The target is tRNA 2-thiouridine synthesizing protein D from Cellvibrionaceae, whose residues are called "target" throughout; its sequence, possibly one domain of the protein, is: MLFSLVINSGPHSLHGGTSYNALQYAQALVRNQHKIHRLFFYGDGVYNLNAQAITPQGEFDLAAAWSTFINENNIDSVVCIAAAARRGVLDESESKRHNKAAPNLLGNSELSGLGQLIEAAATSDRVITFG

The starting binder is an antibody Fv, with heavy-chain residues marked H: and light-chain residues L:, each chain numbered sequentially from its first residue: VH: DVQLQESGPSLVKPSQTLSLTCSVTGDSISKNQWSWIRKFPGNRLEYMGFVTNNGNTKYNPSLKSRISITRDTSKNQYYLDLNSVTTEDTATYYCANPNPYYWGQGTLVTVSA VL: DIVLTQSPATLSVTPGNSVSLSCRASQSVSRNLHWYQQKSHESPRLLIKYANKLESGIPSRFSGSGSGTDFTLSINSVETEDFGMYFCQQYLLFPYTFGGGTKLEIK

Structure prediction before any mutation:
Amino acid sequence: MLFSLVINSGPHSLHGGTSYNALQYAQALVRNQHKIHRLFFYGDGVYNLNAQAITPQGEFDLAAAWSTFINENNIDSVVCIAAAARRGVLDESESKRHNKAAPNLLGNSELSGLGQLIEAAATSDRVITFG
Amino acid sequence: DVQLQESGPSLVKPSQTLSLTCSVTGDSISKNQWSWIRKFPGNRLEYMGFVTNNGNTKYNPSLKSRISITRDTSKNQYYLDLNSVTTEDTATYYCANPNPYYWGQGTLVTVSA
Amino acid sequence: DIVLTQSPATLSVTPGNSVSLSCRASQSVSRNLHWYQQKSHESPRLLIKYANKLESGIPSRFSGSGSGTDFTLSINSVETEDFGMYFCQQYLLFPYTFGGGTKLEIK
């Protein structure tokens, strides 16, 4: 089956591991021979793709786990551009356009609008929202 | 067995468009990401961009308005177009699987009057 | 762009000796650093992914270490087939970038 996931919670949510659960679900989809059409990161979910986030020693590094998962499985990873900009998560183009020091968005992810979520809903067999 | 093979002209004149084809066998191009990478004389490598399994593209900003990566899923091929070339675009061009294990053999493209 | 600086540019070694190749990033790339080998007239070959994970089919004499900005590729007991170019690549932030390479040559 073809799935798209919407992730609205960051890696450090006070109410547990909603983003962690999303990653576990995505990994299980791949293990069970399903396809992921798109990961869409919205709201605080954009923080999962901040490459500059630092995880204390002894804690699970969820951002690194997302990075590895997206890269190893060649998954289409999309981040809401408005939500990202408000939270300081920028690609090279947006960093330069706004005269910021450096980009910090994971390289295999794309800033885009809600049209990518609408397309995902039209194309996927299932859309699952976390957070 | 995934195999990638570059094809296209070995000589392009300045100001023209450099156009290359990557033919993929052993996997469907609609299921993976596909990239172009080039190696300049003097061994400098540059990651040019990629196209996703859904047809979305991401380009190196150094090439932004000049580069286009497209695909034809019915031929299992993807393409590089690099507009307005100069002698500085002389390089060996590689197509590559986004799981970075597989590179094509490379094709040398010389830009010369 | 993240600049990767490889040193030395050329390393001459007698087969049987061990070597270490350095890659330094201009900013943290966490563990998102890969090592490639390229021999003359061949395509690059992935050796190490994510700083220290040996790729399937690569001899165990190759190893990688480091995180953040400082990374090392080690070759224990260099063999004649190991001579060629070695590149590091960061895969954290787009545009992905490569180091300038280290040439490993016979002494």

Every structure and every verdict on binding below is computed; no measured affinity supports any of them.

The first candidate combines three changes to the starting design. H:Asn56→Pro and H:Lys58→Gln lie in CDR-H2, and L:Ser28→Thr lies in CDR-L1. H:Asn56 only grazes target Glu110 and Gln116, and L:Ser28 has no lasting contact. H:Lys58 does more, its side chain hydrogen-bonding to the backbone of target Gly107 and Ser109. The candidate is expected to be a much weaker binder, and the starting design remains the current lead. No trustworthy placement emerges for the new residues. Loss of the lysine's long, charged side chain may contribute, but the three changes cannot be separated.

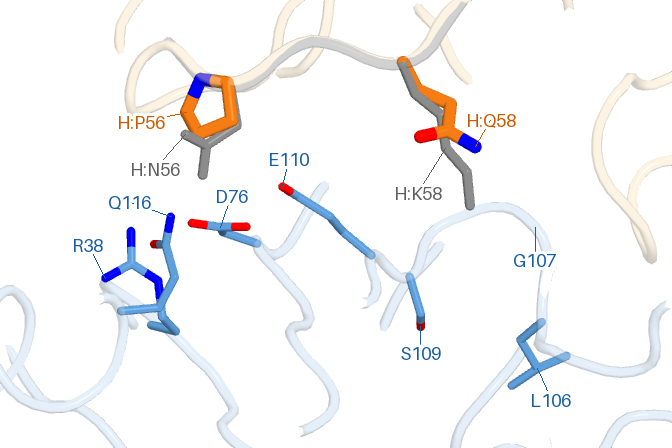
Close-up of H:Asn56→Pro and H:Lys58→Gln laid onto the earlier design's pose, with old side chains gray, new ones orange, and target Arg38, Asp76, Leu106, Gly107, Ser109, Glu110 and Gln116 blue. Each close-up shows one of several predicted models, with close polar atoms joined by dashes; the discussion ignores those that don't recur across predictions.

The second candidate carries one change in CDR-H1, H:Asn32→Phe. In the current lead, H:Asn32 hydrogen-bonds to target Asn74. Predicted affinity falls, and the change is not kept. The model gives no reliable position for the phenylalanine. A plausible reason is that a large, nonpolar ring cannot replace the polar partnership with target Asn74.

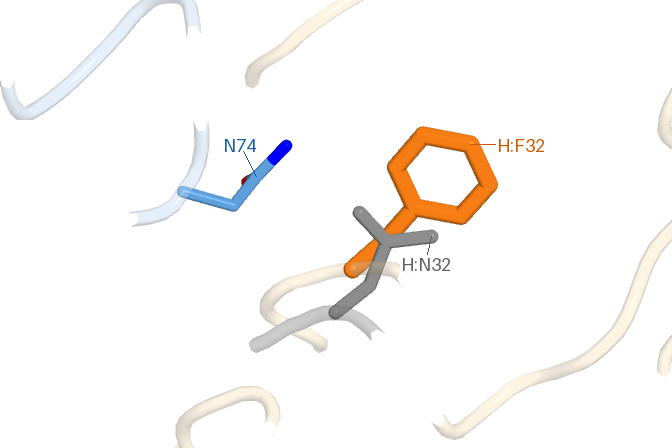
Close-up of H:Asn32→Phe, with target Asn74 drawn.

The third candidate brings together H:Asn54→Gln in CDR-H2, L:Asn32→Ser in CDR-L1 and L:Leu92→Ile in CDR-L3. H:Asn54 hydrogen-bonds to target Asp76, and L:Asn32 to target Ser67. L:Leu92 lies against target Ala51 and Leu106, while its backbone pairs with that of target Gly107. The modelled interface neither improves nor deteriorates clearly, so the current lead stands. H:Gln54 now rests against target Asp76 without the hydrogen bond, L:Ser32 only brushes target Ser67, and H:Gln33 loses its packing on target Asn74. L:Ile92 keeps all the contacts of the leucine, perhaps because the two side chains are equally large and greasy.

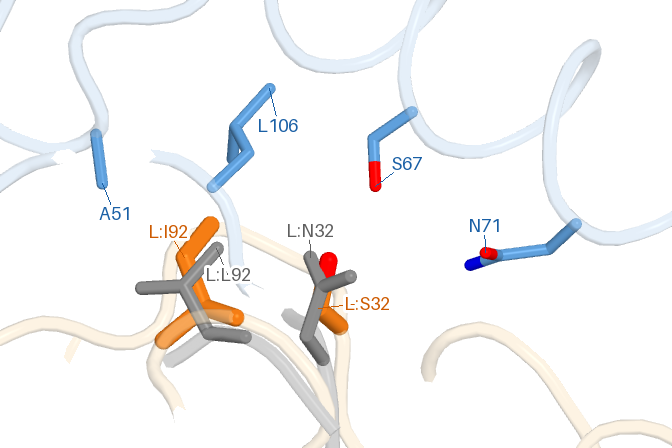
Close-up of L:Leu92→Ile and L:Asn32→Ser, with target Ala51, Ser67, Asn71 and Leu106 drawn.

The fourth candidate pairs H:Phe50→Leu in CDR-H2 with L:Leu93→Val in CDR-L3. H:Phe50 makes only slight contact with target Asn108, whereas L:Leu93 packs against target Ala51 and Asn104. The candidate is expected to be a weaker binder, and neither change is carried forward. Neither new side chain can be placed with confidence. Both changes remove bulk, which may loosen the packing, but the result does not show which one matters.

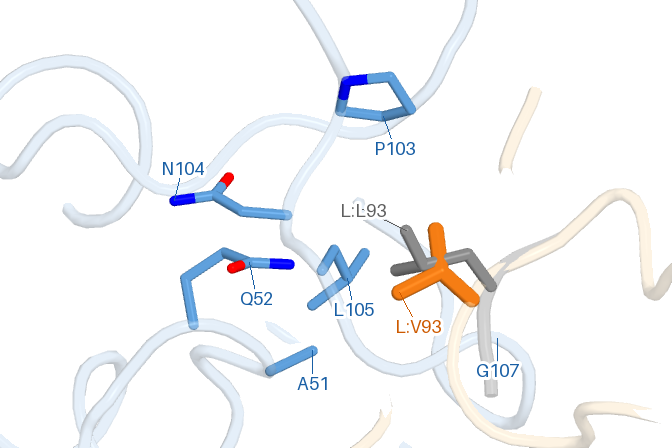
Close-up of L:Leu93→Val, with target Ala51, Gln52, Pro103, Asn104, Leu105 and Gly107 drawn.

The fifth candidate returns to CDR-H2 with H:Asn54→Lys alone. The asparagine it replaces hydrogen-bonds to target Asp76. Predicted affinity rises, and H:Lys54 becomes part of the current lead. The contacts do not fully explain this: the lysine only skims target His37 and Asp76, and H:Gln33 no longer packs on target Asn74. Attraction between the lysine's positive charge and the nearby acidic Asp76 is a reasonable, unproven explanation.

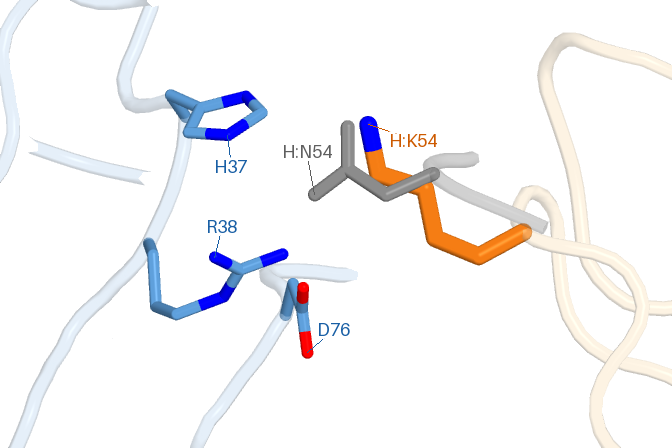
Close-up of H:Asn54→Lys, with target His37, Arg38 and Asp76 drawn.

The sixth candidate changes CDR-L3 through L:Leu93→Phe. The leucine still packs against target Ala51 and Asn104. The modelled interface deteriorates sharply, and the leucine is retained. The phenylalanine has no dependable modelled position, so its contacts cannot be read. Its larger, flat ring may simply be too big for the space the leucine occupies.

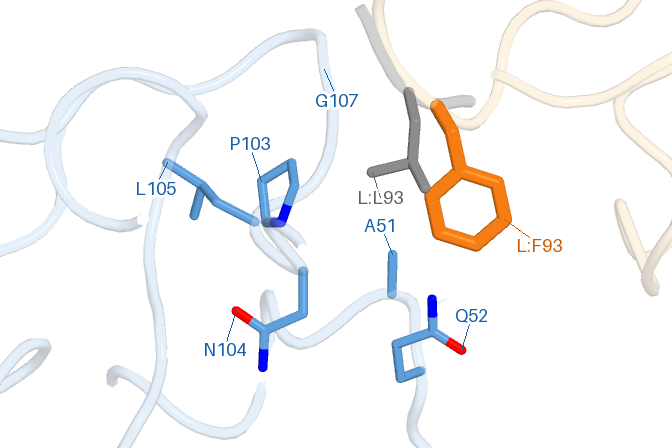
Close-up of L:Leu93→Phe, with target Ala51, Gln52, Pro103, Asn104, Leu105 and Gly107 drawn.

The seventh candidate makes the CDR-L1 change L:Asn32→Thr. In the current lead, this asparagine lies only loosely near target Ser67 and Asn71. Predicted affinity stays about level, and the asparagine remains. L:Thr32 touches target Ser67 just as lightly. Elsewhere, H:Lys54 settles against target Asp76 and L:Lys49 forms a salt bridge with target Glu72, yet these gains bring no clear overall benefit. The short threonine probably offers little more reach than the asparagine.

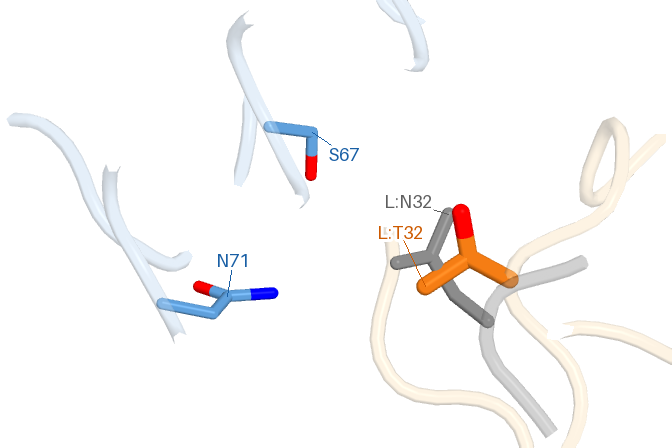
Close-up of L:Asn32→Thr, with target Ser67 and Asn71 drawn.

The eighth candidate tests the same position with L:Asn32→Gln, replacing the same loosely engaged side chain. This version is expected to be a stronger binder, and L:Gln32 joins the current lead. The glutamine hydrogen-bonds to target Ser67 and Thr68 and packs on Ser67. H:Lys54 also packs on target Asp76, while H:Asn99 hydrogen-bonds to and packs on target Asn71. The likely advantage is length: glutamine keeps the amide group but extends it further than asparagine does.

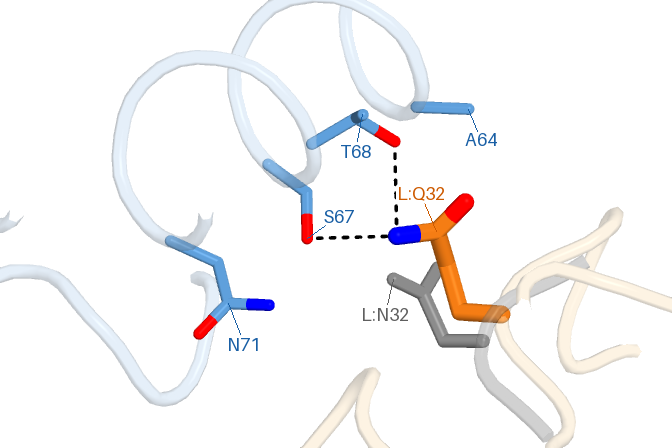
Close-up of L:Asn32→Gln, with target Ala64, Ser67, Thr68 and Asn71 drawn.

The ninth candidate joins H:Asn32→Thr in CDR-H1 to H:Lys54→Tyr in CDR-H2. H:Asn32 hydrogen-bonds to target Asn74, and H:Lys54 packs on target Asp76. No clear shift in predicted affinity follows, so both residues stay as they are. H:Thr32 packs on target Asn74 without the hydrogen bond. H:Tyr54 stays against target Asp76 and hydrogen-bonds to the backbone of target His37. The tyrosine's polar and aromatic character may partly stand in for the lysine's charge, though the paired changes could also offset each other.

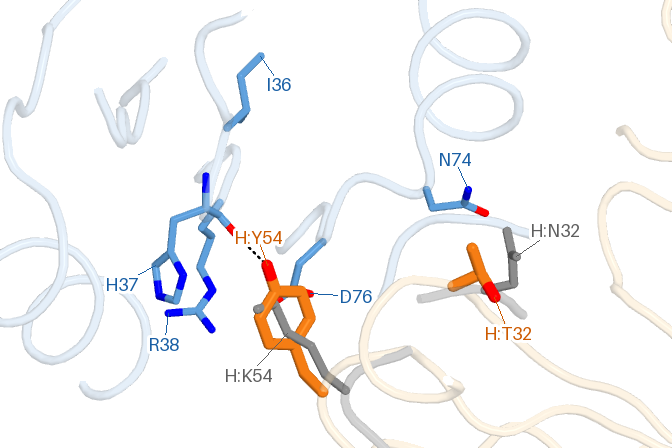
Close-up of H:Lys54→Tyr and H:Asn32→Thr, with target Ile36, His37, Arg38, Asn74 and Asp76 drawn.

The tenth candidate combines H:Gln33→Arg in CDR-H1 with L:Tyr91→Asn in CDR-L3. H:Gln33 barely meets target Asn74, while L:Tyr91 both hydrogen-bonds to and packs on target Asn71. The modelled interface improves, and both changes enter the current lead. H:Arg33 hydrogen-bonds to the backbone of target Ile75 and Asn108, whereas L:Asn91 has only faint contact with target Ser67 and Asn71. H:Lys54 gains salt bridges with target Asp76 and Glu110 and a hydrogen bond to Gln116, but H:Asn99 loses its contacts with target Asn71. The arginine's long, polar side chain is the likelier contributor, although the pair was not separated.

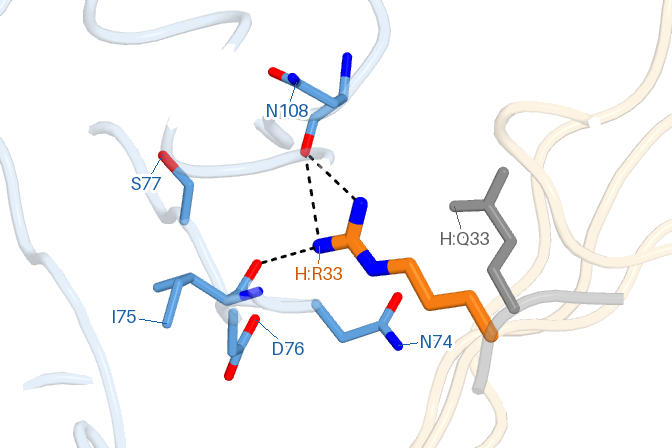
Close-up of H:Gln33→Arg, with target Asn74, Ile75, Asp76, Ser77 and Asn108 drawn.

The eleventh candidate has three changes: H:Asn53→Arg in CDR-H2, H:Pro100→Lys in CDR-H3 and L:Arg31→Asn in CDR-L1. H:Asn53 just reaches target Asp76; the other two residues have no steady target contact. Predicted affinity rises, and all three changes are carried forward. H:Arg53 hydrogen-bonds to the backbone of target Asn74 and packs on that residue. H:Lys100 still has no steady contact, and L:Asn31 lightly meets target Ala64 and Thr68. Nearby, the backbone of H:Lys31 now hydrogen-bonds to target Asn74, and H:Arg33 packs on target Asn108. The longer side chain of H:Arg53 offers a plausible reason for the gain, but credit cannot be assigned within the trio.

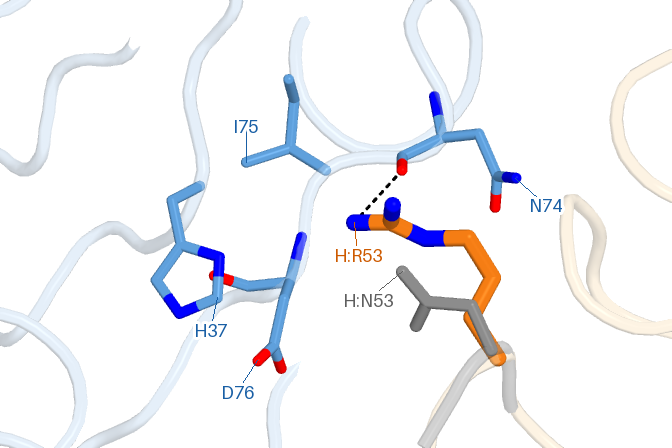
Close-up of H:Asn53→Arg, with target His37, Asn74, Ile75 and Asp76 drawn.

The twelfth candidate makes the CDR-L3 change L:Tyr96→Lys. The tyrosine side chain hydrogen-bonds to the backbone of target Gly107 and Asn108, and it packs on Gly107. The candidate is expected to be a weaker binder, so the tyrosine stays. L:Lys96 has only a light touch on target Asn71. H:Arg33 loses its contacts with target Asn108, and H:Lys58 its hydrogen bond to the backbone of Gly107. The lysine lacks the aromatic ring that may help hold this part of the interface together.

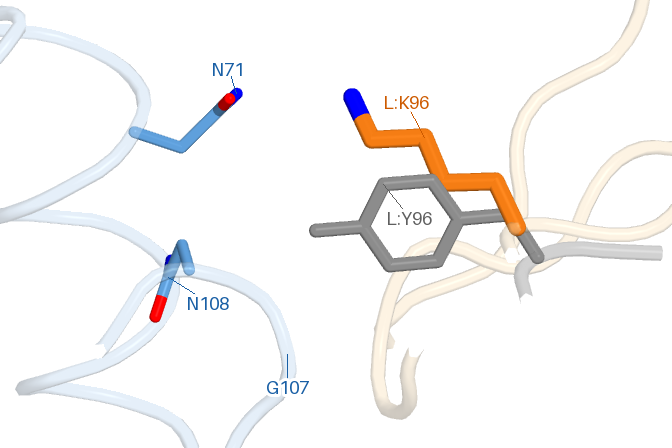
Close-up of L:Tyr96→Lys, with target Asn71, Gly107 and Asn108 drawn.

The thirteenth candidate substitutes one positive residue for another in CDR-H2, H:Lys54→Arg. The lysine forms salt bridges with target Asp76 and Glu110 and hydrogen-bonds to Gln116, despite lying near the like-charged target Arg38. Predicted affinity is essentially unchanged, and the lysine is kept. H:Arg54 preserves both salt bridges and packs on target Gln116 in place of the hydrogen bond. H:Thr52 gains packing on target Glu110, while H:Arg53 loses its packing on Asn74. The shared positive charge probably explains the similar result.

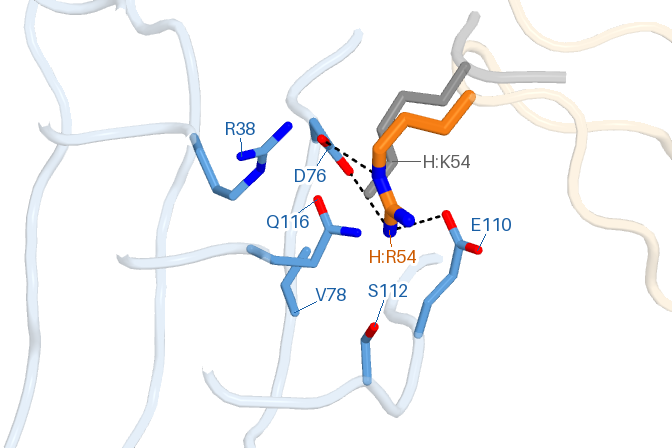
Close-up of H:Lys54→Arg, with target Arg38, Asp76, Val78, Glu110, Ser112 and Gln116 drawn.

The fourteenth candidate shortens a CDR-L3 side chain through L:Leu92→Ala. The leucine packs on target Ala51 and Leu106, and its backbone pairs with target Gly107. The modelled interface deteriorates badly, and the leucine remains. The backbone pairing survives, but the side-chain packing is gone. New hydrogen bonds from L:Gln27 to target Gln52 and from L:Gln32 to target Asn71 do not make up for it. Alanine is probably too small to fill the leucine's place.

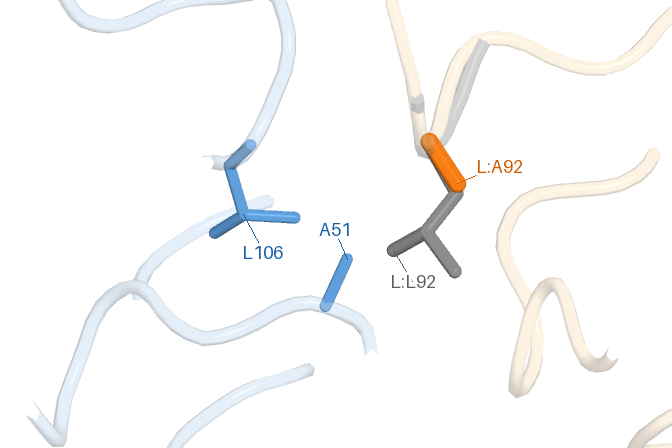
Close-up of L:Leu92→Ala, with target Ala51 and Leu106 drawn.

The fifteenth candidate combines H:Lys54→Asp in CDR-H2, L:Lys49→Tyr in the light-chain framework and L:Leu93→Tyr in CDR-L3. H:Lys54 has its salt bridges with target Asp76 and Glu110, L:Lys49 has one with target Glu72, and L:Leu93 packs on target Ala51 and Asn104. Predicted affinity falls steeply, and none of the changes is adopted. No new residue has a position that can be relied upon. Placing an aspartate near target acids may cause repulsion, but the three effects remain entangled.

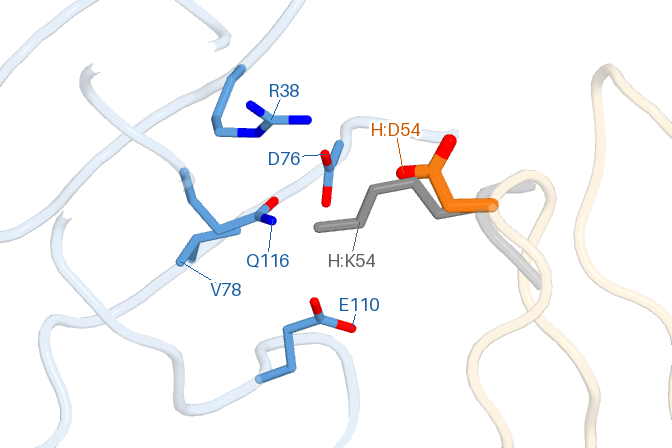
Close-up of H:Lys54→Asp laid onto the earlier design's pose, with target Arg38, Asp76, Val78, Glu110 and Gln116 drawn.

The sixteenth candidate revisits CDR-L3 with L:Leu92→Val. The leucine it replaces packs on target Ala51 and Leu106 and shares the backbone pairing with Gly107. This version is expected to be a weaker binder, and the leucine is again retained. L:Val92 keeps the backbone hydrogen bond but loses the packing. H:Tyr101 also loses its hydrogen bond to target Asn71, as does L:Gln32 with the backbone of Ala64. Valine's smaller side chain may leave the contact underfilled.

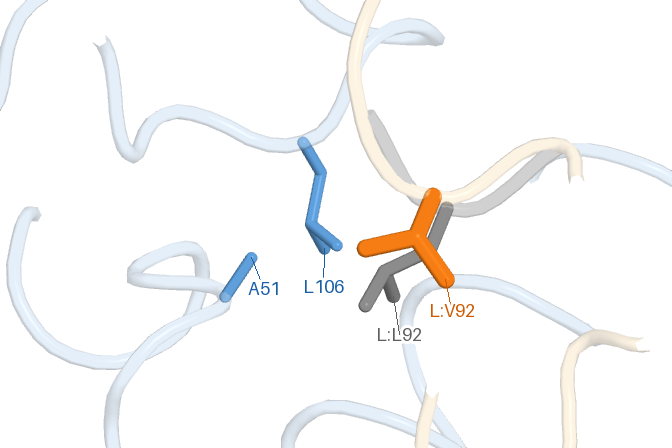
Close-up of L:Leu92→Val, with target Ala51 and Leu106 drawn.

The overall best design is therefore the eleventh candidate, which also carries the changes kept from the fifth, eighth and tenth. It is predicted to bind far more strongly than the starting antibody, and its sequence is: VH: DVQLQESGPSLVKPSQTLSLTCSVTGDSISKNRWSWIRKFPGNRLEYMGFVTRKGNTKYNPSLKSRISITRDTSKNQYYLDLNSVTTEDTATYYCANPNKYYWGQGTLVTVSA VL: DIVLTQSPATLSVTPGNSVSLSCRASQSVSNQLHWYQQKSHESPRLLIKYANKLESGIPSRFSGSGSGTDFTLSINSVETEDFGMYFCQQNLLFPYTFGGGTKLEIK

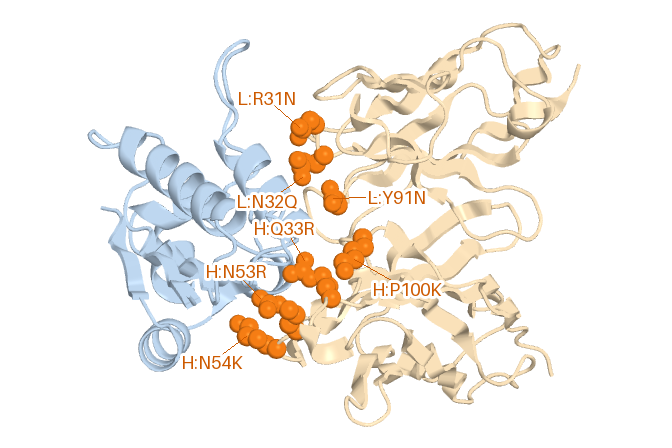
The whole final complex, with the target pale blue, the binder pale orange, and side chains that differ from the start shown as orange spheres.

Taken together, the predictions favor a binder that matches a polar, partly acidic surface on the heavy-chain side and fills a small nonpolar contact with the light chain. At H:54, a positive side chain suits target Asp76 and Glu110: lysine improves on asparagine, and arginine does about as well as lysine. Tyrosine also held level, but only alongside another change, so charge may not be the sole route. An acid there is best avoided, with the caution that aspartate was tried only in combination. H:32 favors a small polar residue beside target Asn74 over phenylalanine. Long, polar arginines at H:33 and H:53 are promising for reaching target backbone, though neither was tested alone. H:Lys58 is worth keeping for the same kind of contact, again with its individual effect unresolved.

On the light chain, L:32 favors glutamine, whose reach engages target Ser67 and Thr68 better than asparagine or threonine. L:92 needs a nonpolar side chain large enough to pack on target Ala51 and Leu106. Leucine does this; isoleucine seems tolerable from a combined test, while valine and especially alanine are too small. L:93 favors leucine against target Ala51 and Asn104. Phenylalanine is strongly disfavored there, and valine and tyrosine appear only in combinations that lose predicted affinity. L:96 favors tyrosine over lysine beside target Gly107 and Asn108. L:Lys49, opposite target Glu72, is a sensible residue to preserve, although no change isolates its value.